Biochemist: The target is a predicted nucleotide-binding protein from Methanopyri, related to universal stress protein UspA.

Target sequence: MTRYVVLLDGSEASFEALEHALEEADEVIGVYLIDCRAFKGLNEDMARALEEFMRQEAELIRETVEKRGAEFEIVRGEGPEAVMEYAREVGADAVVVGVGHIPRFEDITFRRGIEGHVRDVPVVLVPSR

Starting nanobody, numbered sequentially: EVQLVESGGGLVQPGGSLRLSCAASGFTGRNSFDAWFRQAPGKEREGVSGIYTSHEITYYADSVKGRFTISSDNAKNTVYLQMNSLRPEDTAVYYCARTSGIAAALINPGGPYYWGKGTLVTVSS

Predicted structure:
Amino acid sequence: MTRYVVLLDGSEASFEALEHALEEADEVIGVYLIDCRAFKGLNEDMARALEEFMRQEAELIRETVEKRGAEFEIVRGEGPEAVMEYAREVGADAVVVGVGHIPRFEDITFRRGIEGHVRDVPVVLVPSR
Amino acid sequence: EVQLVESGGGLVQPGGSLRLSCAASGFTGRNSFDAWFRQAPGKEREGVSGIYTSHEITYYADSVKGRFTISSDNAKNTVYLQMNSLRPEDTAVYYCARTSGIAAALINPGGPYYWGKGTLVTVSS
Repeated sequence: MTRYVVLLDGSEASFEALEHALEEADEVIGVYLIDCRAFKGLNEDMARALEEFMRQEAELIRETVEKRGAEFEIVRGEGPEAVMEYAREVGADAVVVGVGHIPRFEDITFRRGIEGHVRDVPVVLVPSR
Repeated sequence: EVQLVESGGGLVQPGGSLRLSCAASGFTGRNSFDAWFRQAPGKEREGVSGIYTSHEITYYADSVKGRFTISSDNAKNTVYLQMNSLRPEDTAVYYCARTSGIAAALINPGGPYYWGKGTLVTVSS
């Protein structure tokens, strides 16, 4: 039984990654990350507003994900480590990420962030069509 | 491609005004939380103002309340920061940022924002 975690942010690329995962795995869990790093530098009112925005986006995404037969979870934490920890806890075989157009592939910061977690759970990058 | 481009920075005397613009392209969602940040040399980047573009609900750092006004023109996919009563301590590079959710968080070491390149504001006699 193959289980994929798919990182979703409401973008077309993230939904393309969801479709890929649904074709390849027996179970799919969509994950929306509330990345607490976004709150750095914001005052209390601005940070609260941003989290409310994120949760509203997550609920819209949940509706789409569940209609397609996948589970959905909101994960709150400090960047990609939170997603990888969740993926480990649920025994995922991979984390699937939609990356849009190829230019983002050359981003060394993105590669280093992902590569730091590869040993625990493989990461599959899905480019946009 | 996703792009944020700031404009409107420059040199201005204390008490003067500037209007910054942030033109966005390559975004497909209607909902966004857009923010202006600023960073003075040797200091951490700090949030200045934010807006929900779909509801035009606005937020401000205490240091700029009453002097700065954020607004949006959704037809032009552009966010503005009107800066009045400028002070020397407002001198900084101003960045616009937009969150489009969270997949971008894996891309950006500083958080889940798409960032513009910045526009310099200098407030000096």

Structural biologist: Every structure and outcome here is a model's prediction, not a laboratory measurement.

Biochemist: True or false: F33I+G110M changes predicted binding very little.

Structural biologist: False; it deteriorates sharply. Binder F33 rests against target L50 and F53, while binder G110 has no stable contact. The variant cannot be placed reliably. Losing the ring may be responsible, but the replacements are not separated.

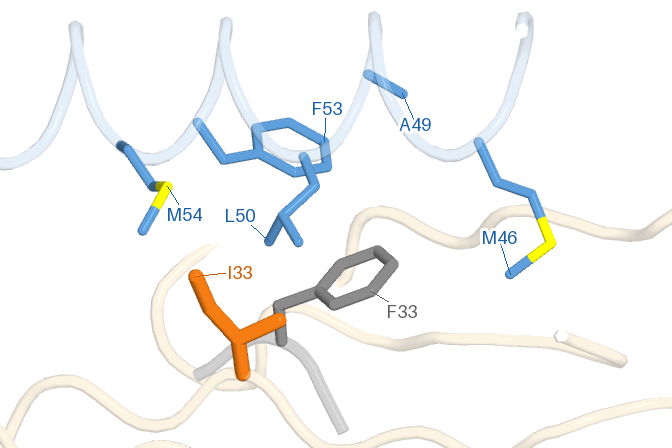
F33I, with the old side chain gray, the new orange, and target M46, A49, L50, F53 and M54 blue. Each close-up shows one of several predicted models, with close polar atoms joined by dashes; the description keeps to bonds found in a majority of the models.

Biochemist: Rate S100T as positive, negative or null for predicted affinity.

Structural biologist: Null, most likely. This CDR3 serine has no consistent partner, and threonine only grazes target F53 and E57. The parent sequence stays.

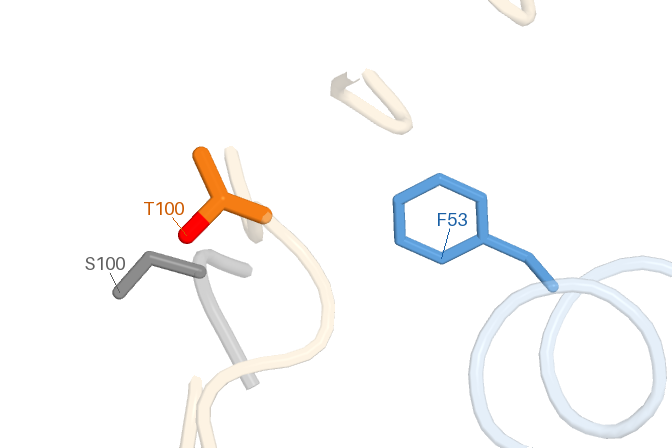
S100T beside target F53.

Biochemist: Imagine the parent sequence with only G50R. How would its affinity compare?

Structural biologist: Much lower, by prediction. This CDR2 glycine brushes target M46; with arginine, no dependable complex emerges. There is probably no room for a long side chain.

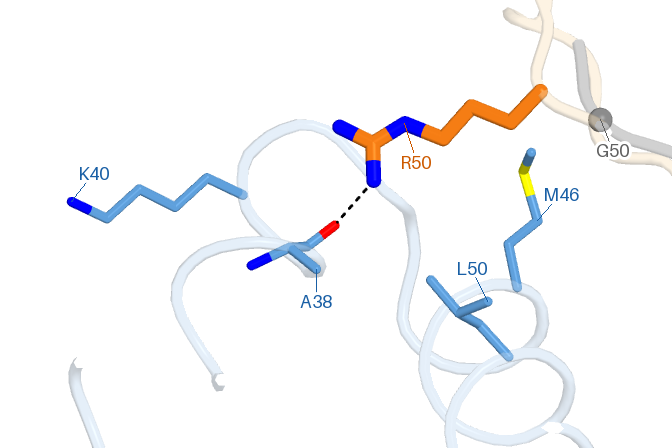
G50R with target A38, K40, M46 and L50.

Biochemist: True or false: G101R+I102G+A104G would outperform the parent sequence.

Structural biologist: True, it is predicted to bind better, and becomes the parent sequence. In CDR3, G101 only skims target D9, whereas R101 lies against target F53 and E57, forming a salt bridge with the latter. I102G trades packing on target D9, Y32 and L33 for faint contacts, and position 104 stays unengaged. The charge pair plausibly helps, though no replacement is isolated.

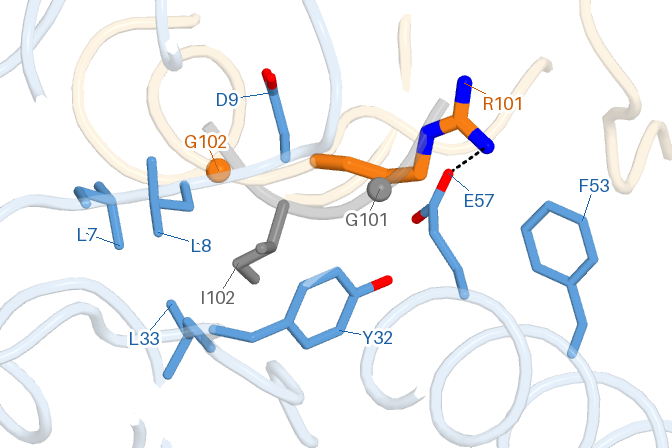
I102G and G101R with target L7, L8, D9, Y32, L33, F53 and E57.

Biochemist: Does Y52F+G111S+Y113E make this a better binder?

Structural biologist: No, a far worse one in the model, with no trustworthy placement. In the parent sequence, CDR2's Y52 hydrogen-bonds to the target backbone at A49 and F53. In CDR3, G111 grazes target R37, and Y113 packs against target A38 and bonds to its backbone. This step cannot apportion the blame.

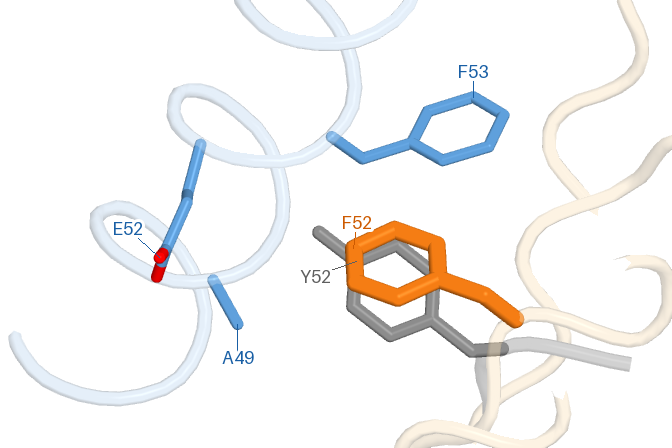
Y52F near target A49, E52 and F53.

Biochemist: True or false: G111P changes binding very little.

Structural biologist: False; predicted binding deteriorates. Proline keeps the light touch on target R37 and adds one on K40, so contacts don't explain the loss. The loop may need glycine's backbone freedom.

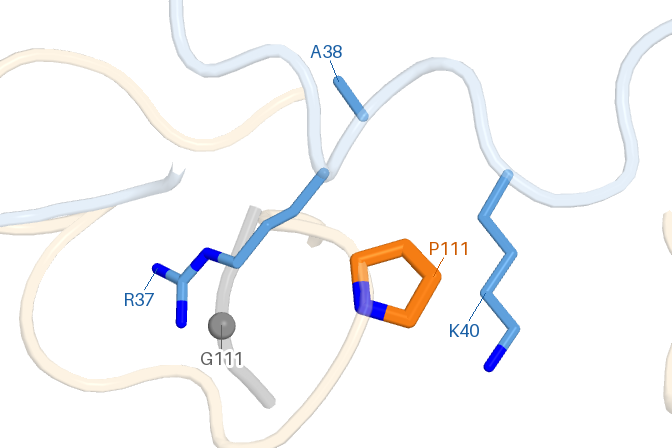
G111P near target R37, A38 and K40, with the old binder laid onto the new pose.

Biochemist: Is F33V positive, negative or null for predicted affinity?

Structural biologist: Strongly negative, most likely. Valine at this CDR1 position still meets target L50 and F53, but binder T99 loses its packing against L50. A small branched side chain probably fills this hydrophobic patch less well than a ring.

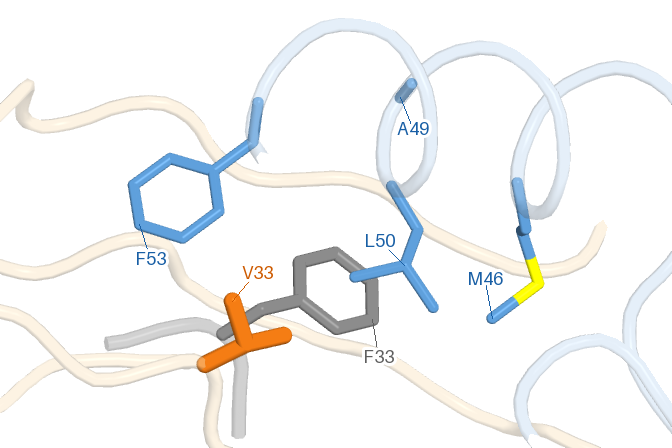
F33V with target M46, A49, L50 and F53.

Biochemist: Imagine a version differing only by P112Y. How would it compare?

Structural biologist: Its expected affinity is far lower. This CDR3 proline nestles against target R37 and A38, while tyrosine leaves the binding mode uncertain. Proline's compactness or rigidity seems to matter.

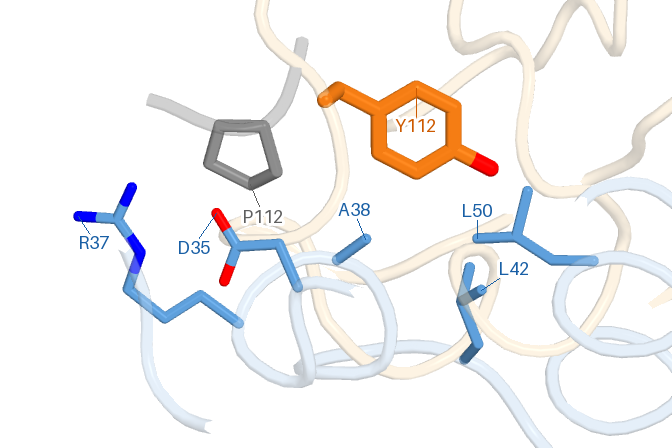
P112Y laid onto the earlier design's pose, with target D35, R37, A38, L42 and L50.

Biochemist: True or false: Y113S would outperform the parent sequence.

Structural biologist: False, it is predicted to underperform badly, and finds no convincing fit. Serine is presumably too short to reproduce tyrosine's packing and backbone hydrogen bond at target A38.

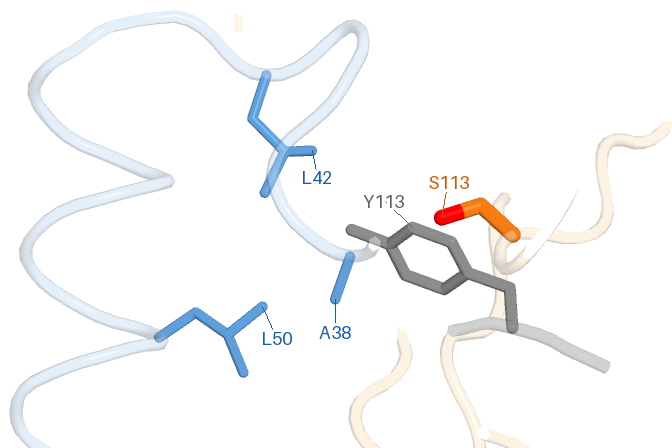
Y113S with target A38, L42 and L50.

Biochemist: Does Y113I make it a better binder?

Structural biologist: No, a much worse one by prediction, again without a reliable arrangement. Isoleucine is hydrophobic, but its side chain cannot hydrogen-bond to target A38. Together with serine, it suggests this site needs tyrosine's combination of reach, ring and hydroxyl.

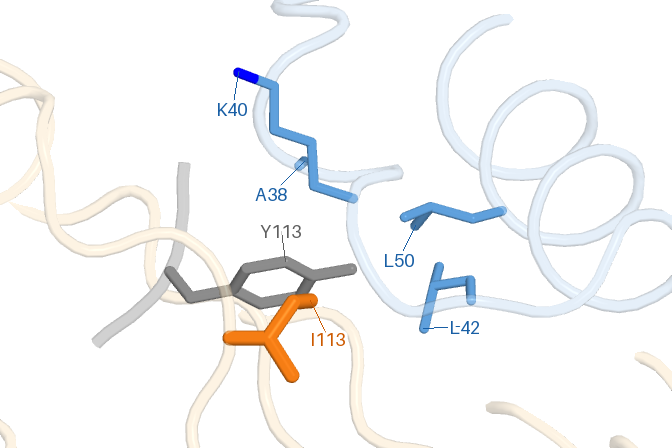
Y113I with target A38, K40, L42 and L50.

Biochemist: True or false: T99R+I107T changes binding very little.

Structural biologist: False; modelled binding improves, and both CDR3 replacements carry forward. T99 rests on target L50, whereas R99 also reaches F53 and M54 and hydrogen-bonds to target Y32. Position 107 goes from brushing target V99 to packing against I108. Meanwhile, binder R101 swaps its salt bridge for a hydrogen bond to target Q56, and binder G102's backbone bonds to target E57. Arginine's long stem and polar tip seem well suited here, but either replacement could drive the gain.

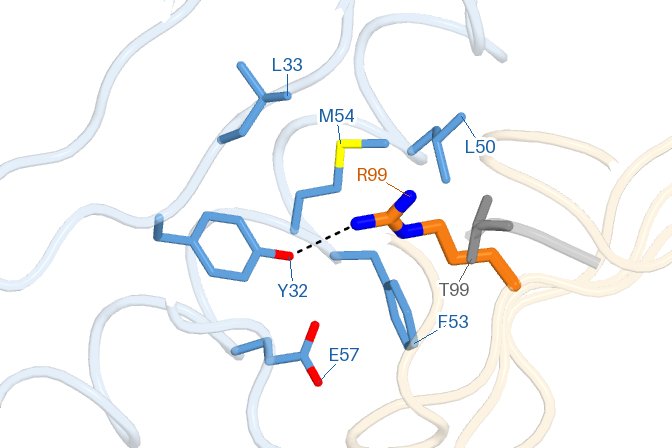
T99R with target Y32, L33, L50, F53, M54 and E57.

Biochemist: Rate P109E as positive, negative or null for predicted affinity.

Structural biologist: Null, most likely, so it is not kept. This CDR3 proline scarcely reaches target T109, and glutamate finds no lasting partner, suggesting a peripheral position.

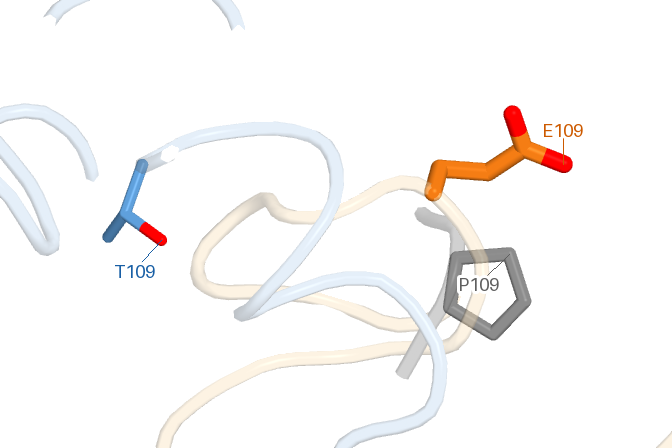
P109E beside target T109.

Biochemist: Imagine changing only G102R. How would affinity compare?

Structural biologist: It is computed to be lower. Glycine's backbone bond to target E57 gives way to glancing contacts with D9, S11 and E57. Binder R99 gains a salt bridge to E57, but binder R101 loses its bond to target Q56. Extra bulk may disturb the loop's close approach.

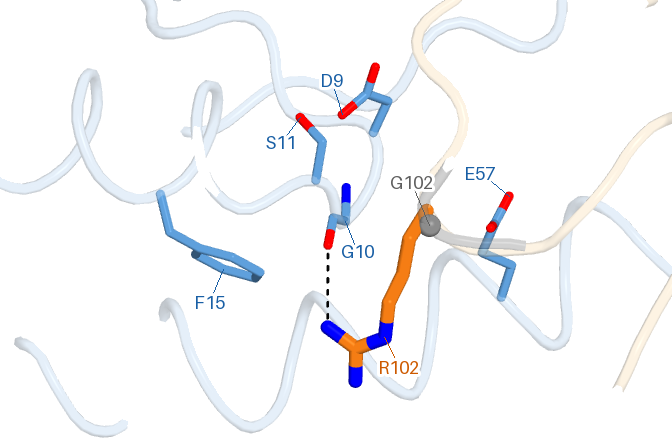
G102R with target D9, G10, S11, F15 and E57.

Biochemist: True or false: Y52I would outperform the parent sequence.

Structural biologist: True, according to the prediction, and it is kept. Isoleucine gives up tyrosine's hydrogen bond to target Q56 but still leans on target F53. Binder N31 gains packing there and binder R101 bonds to F53's backbone, although binder R99 loses packing on target L50 and F53. The smaller side chain may let its neighbours settle better.

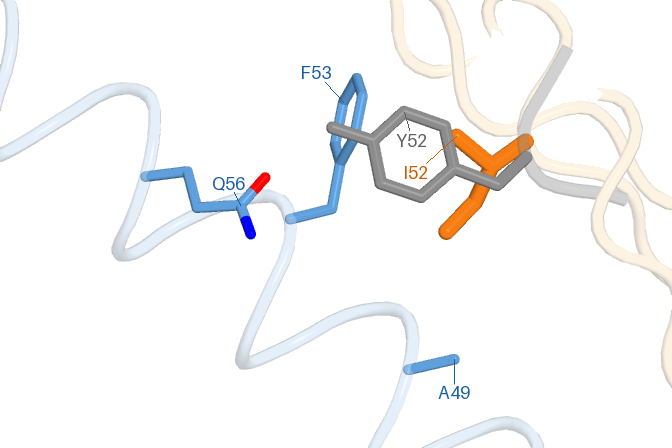
Y52I with target A49, F53 and Q56.

Biochemist: Does G50R make this parent sequence a better binder?

Structural biologist: No, a far worse one in the model. Glycine still just reaches target M46, and arginine again yields no credible complex, consistent with crowding.

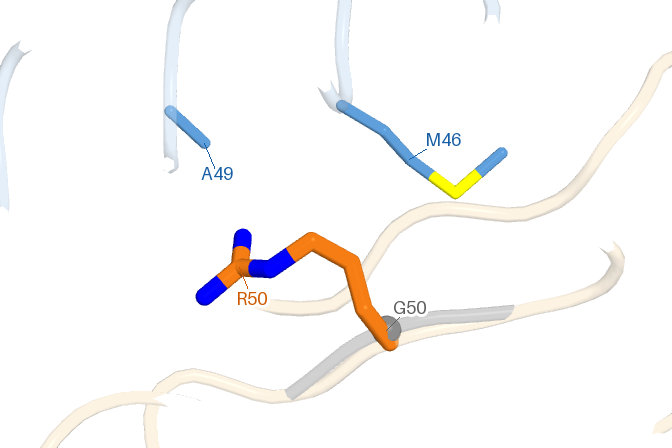
G50R laid onto the earlier design's pose, with target M46 and A49.

Biochemist: Which design is best overall?

Structural biologist: The one carrying Y52I+T99R+G101R+I102G+A104G+I107T. It is predicted to bind far better than the start, with a confidently modelled interface.

Its sequence: EVQLVESGGGLVQPGGSLRLSCAASGFTGRNSFDAWFRQAPGKEREGVSGIITSHEITYYADSVKGRFTISSDNAKNTVYLQMNSLRPEDTAVYYCARRSRGAGALTNPGGPYYWGKGTLVTVSS

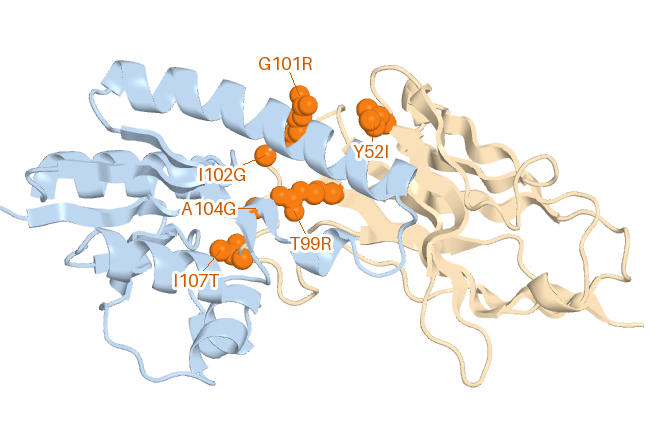
The final complex, target pale blue and binder pale orange, with side chains that differ from the start as orange spheres.

Biochemist: What does this target want from a binder?

Structural biologist: The predictions favor hydrophobic cover for the target helix bearing L50 and F53, supplied by an aromatic F33 and an aliphatic I52. In CDR3, they favor arginines at 99 and 101, reaching target Y32, Q56 and E57, beside glycine at 102, though these arrived in grouped replacements. Compact P112 and aromatic, hydrogen-bonding Y113 hold the region around target A38. Binder F37, G47, Y59, Y60 and L106 also make contacts, but are untested.

The predictions argue against arginine at binder positions 50 or 102, proline at 111, tyrosine at 112, and smaller side chains at 33 or 113.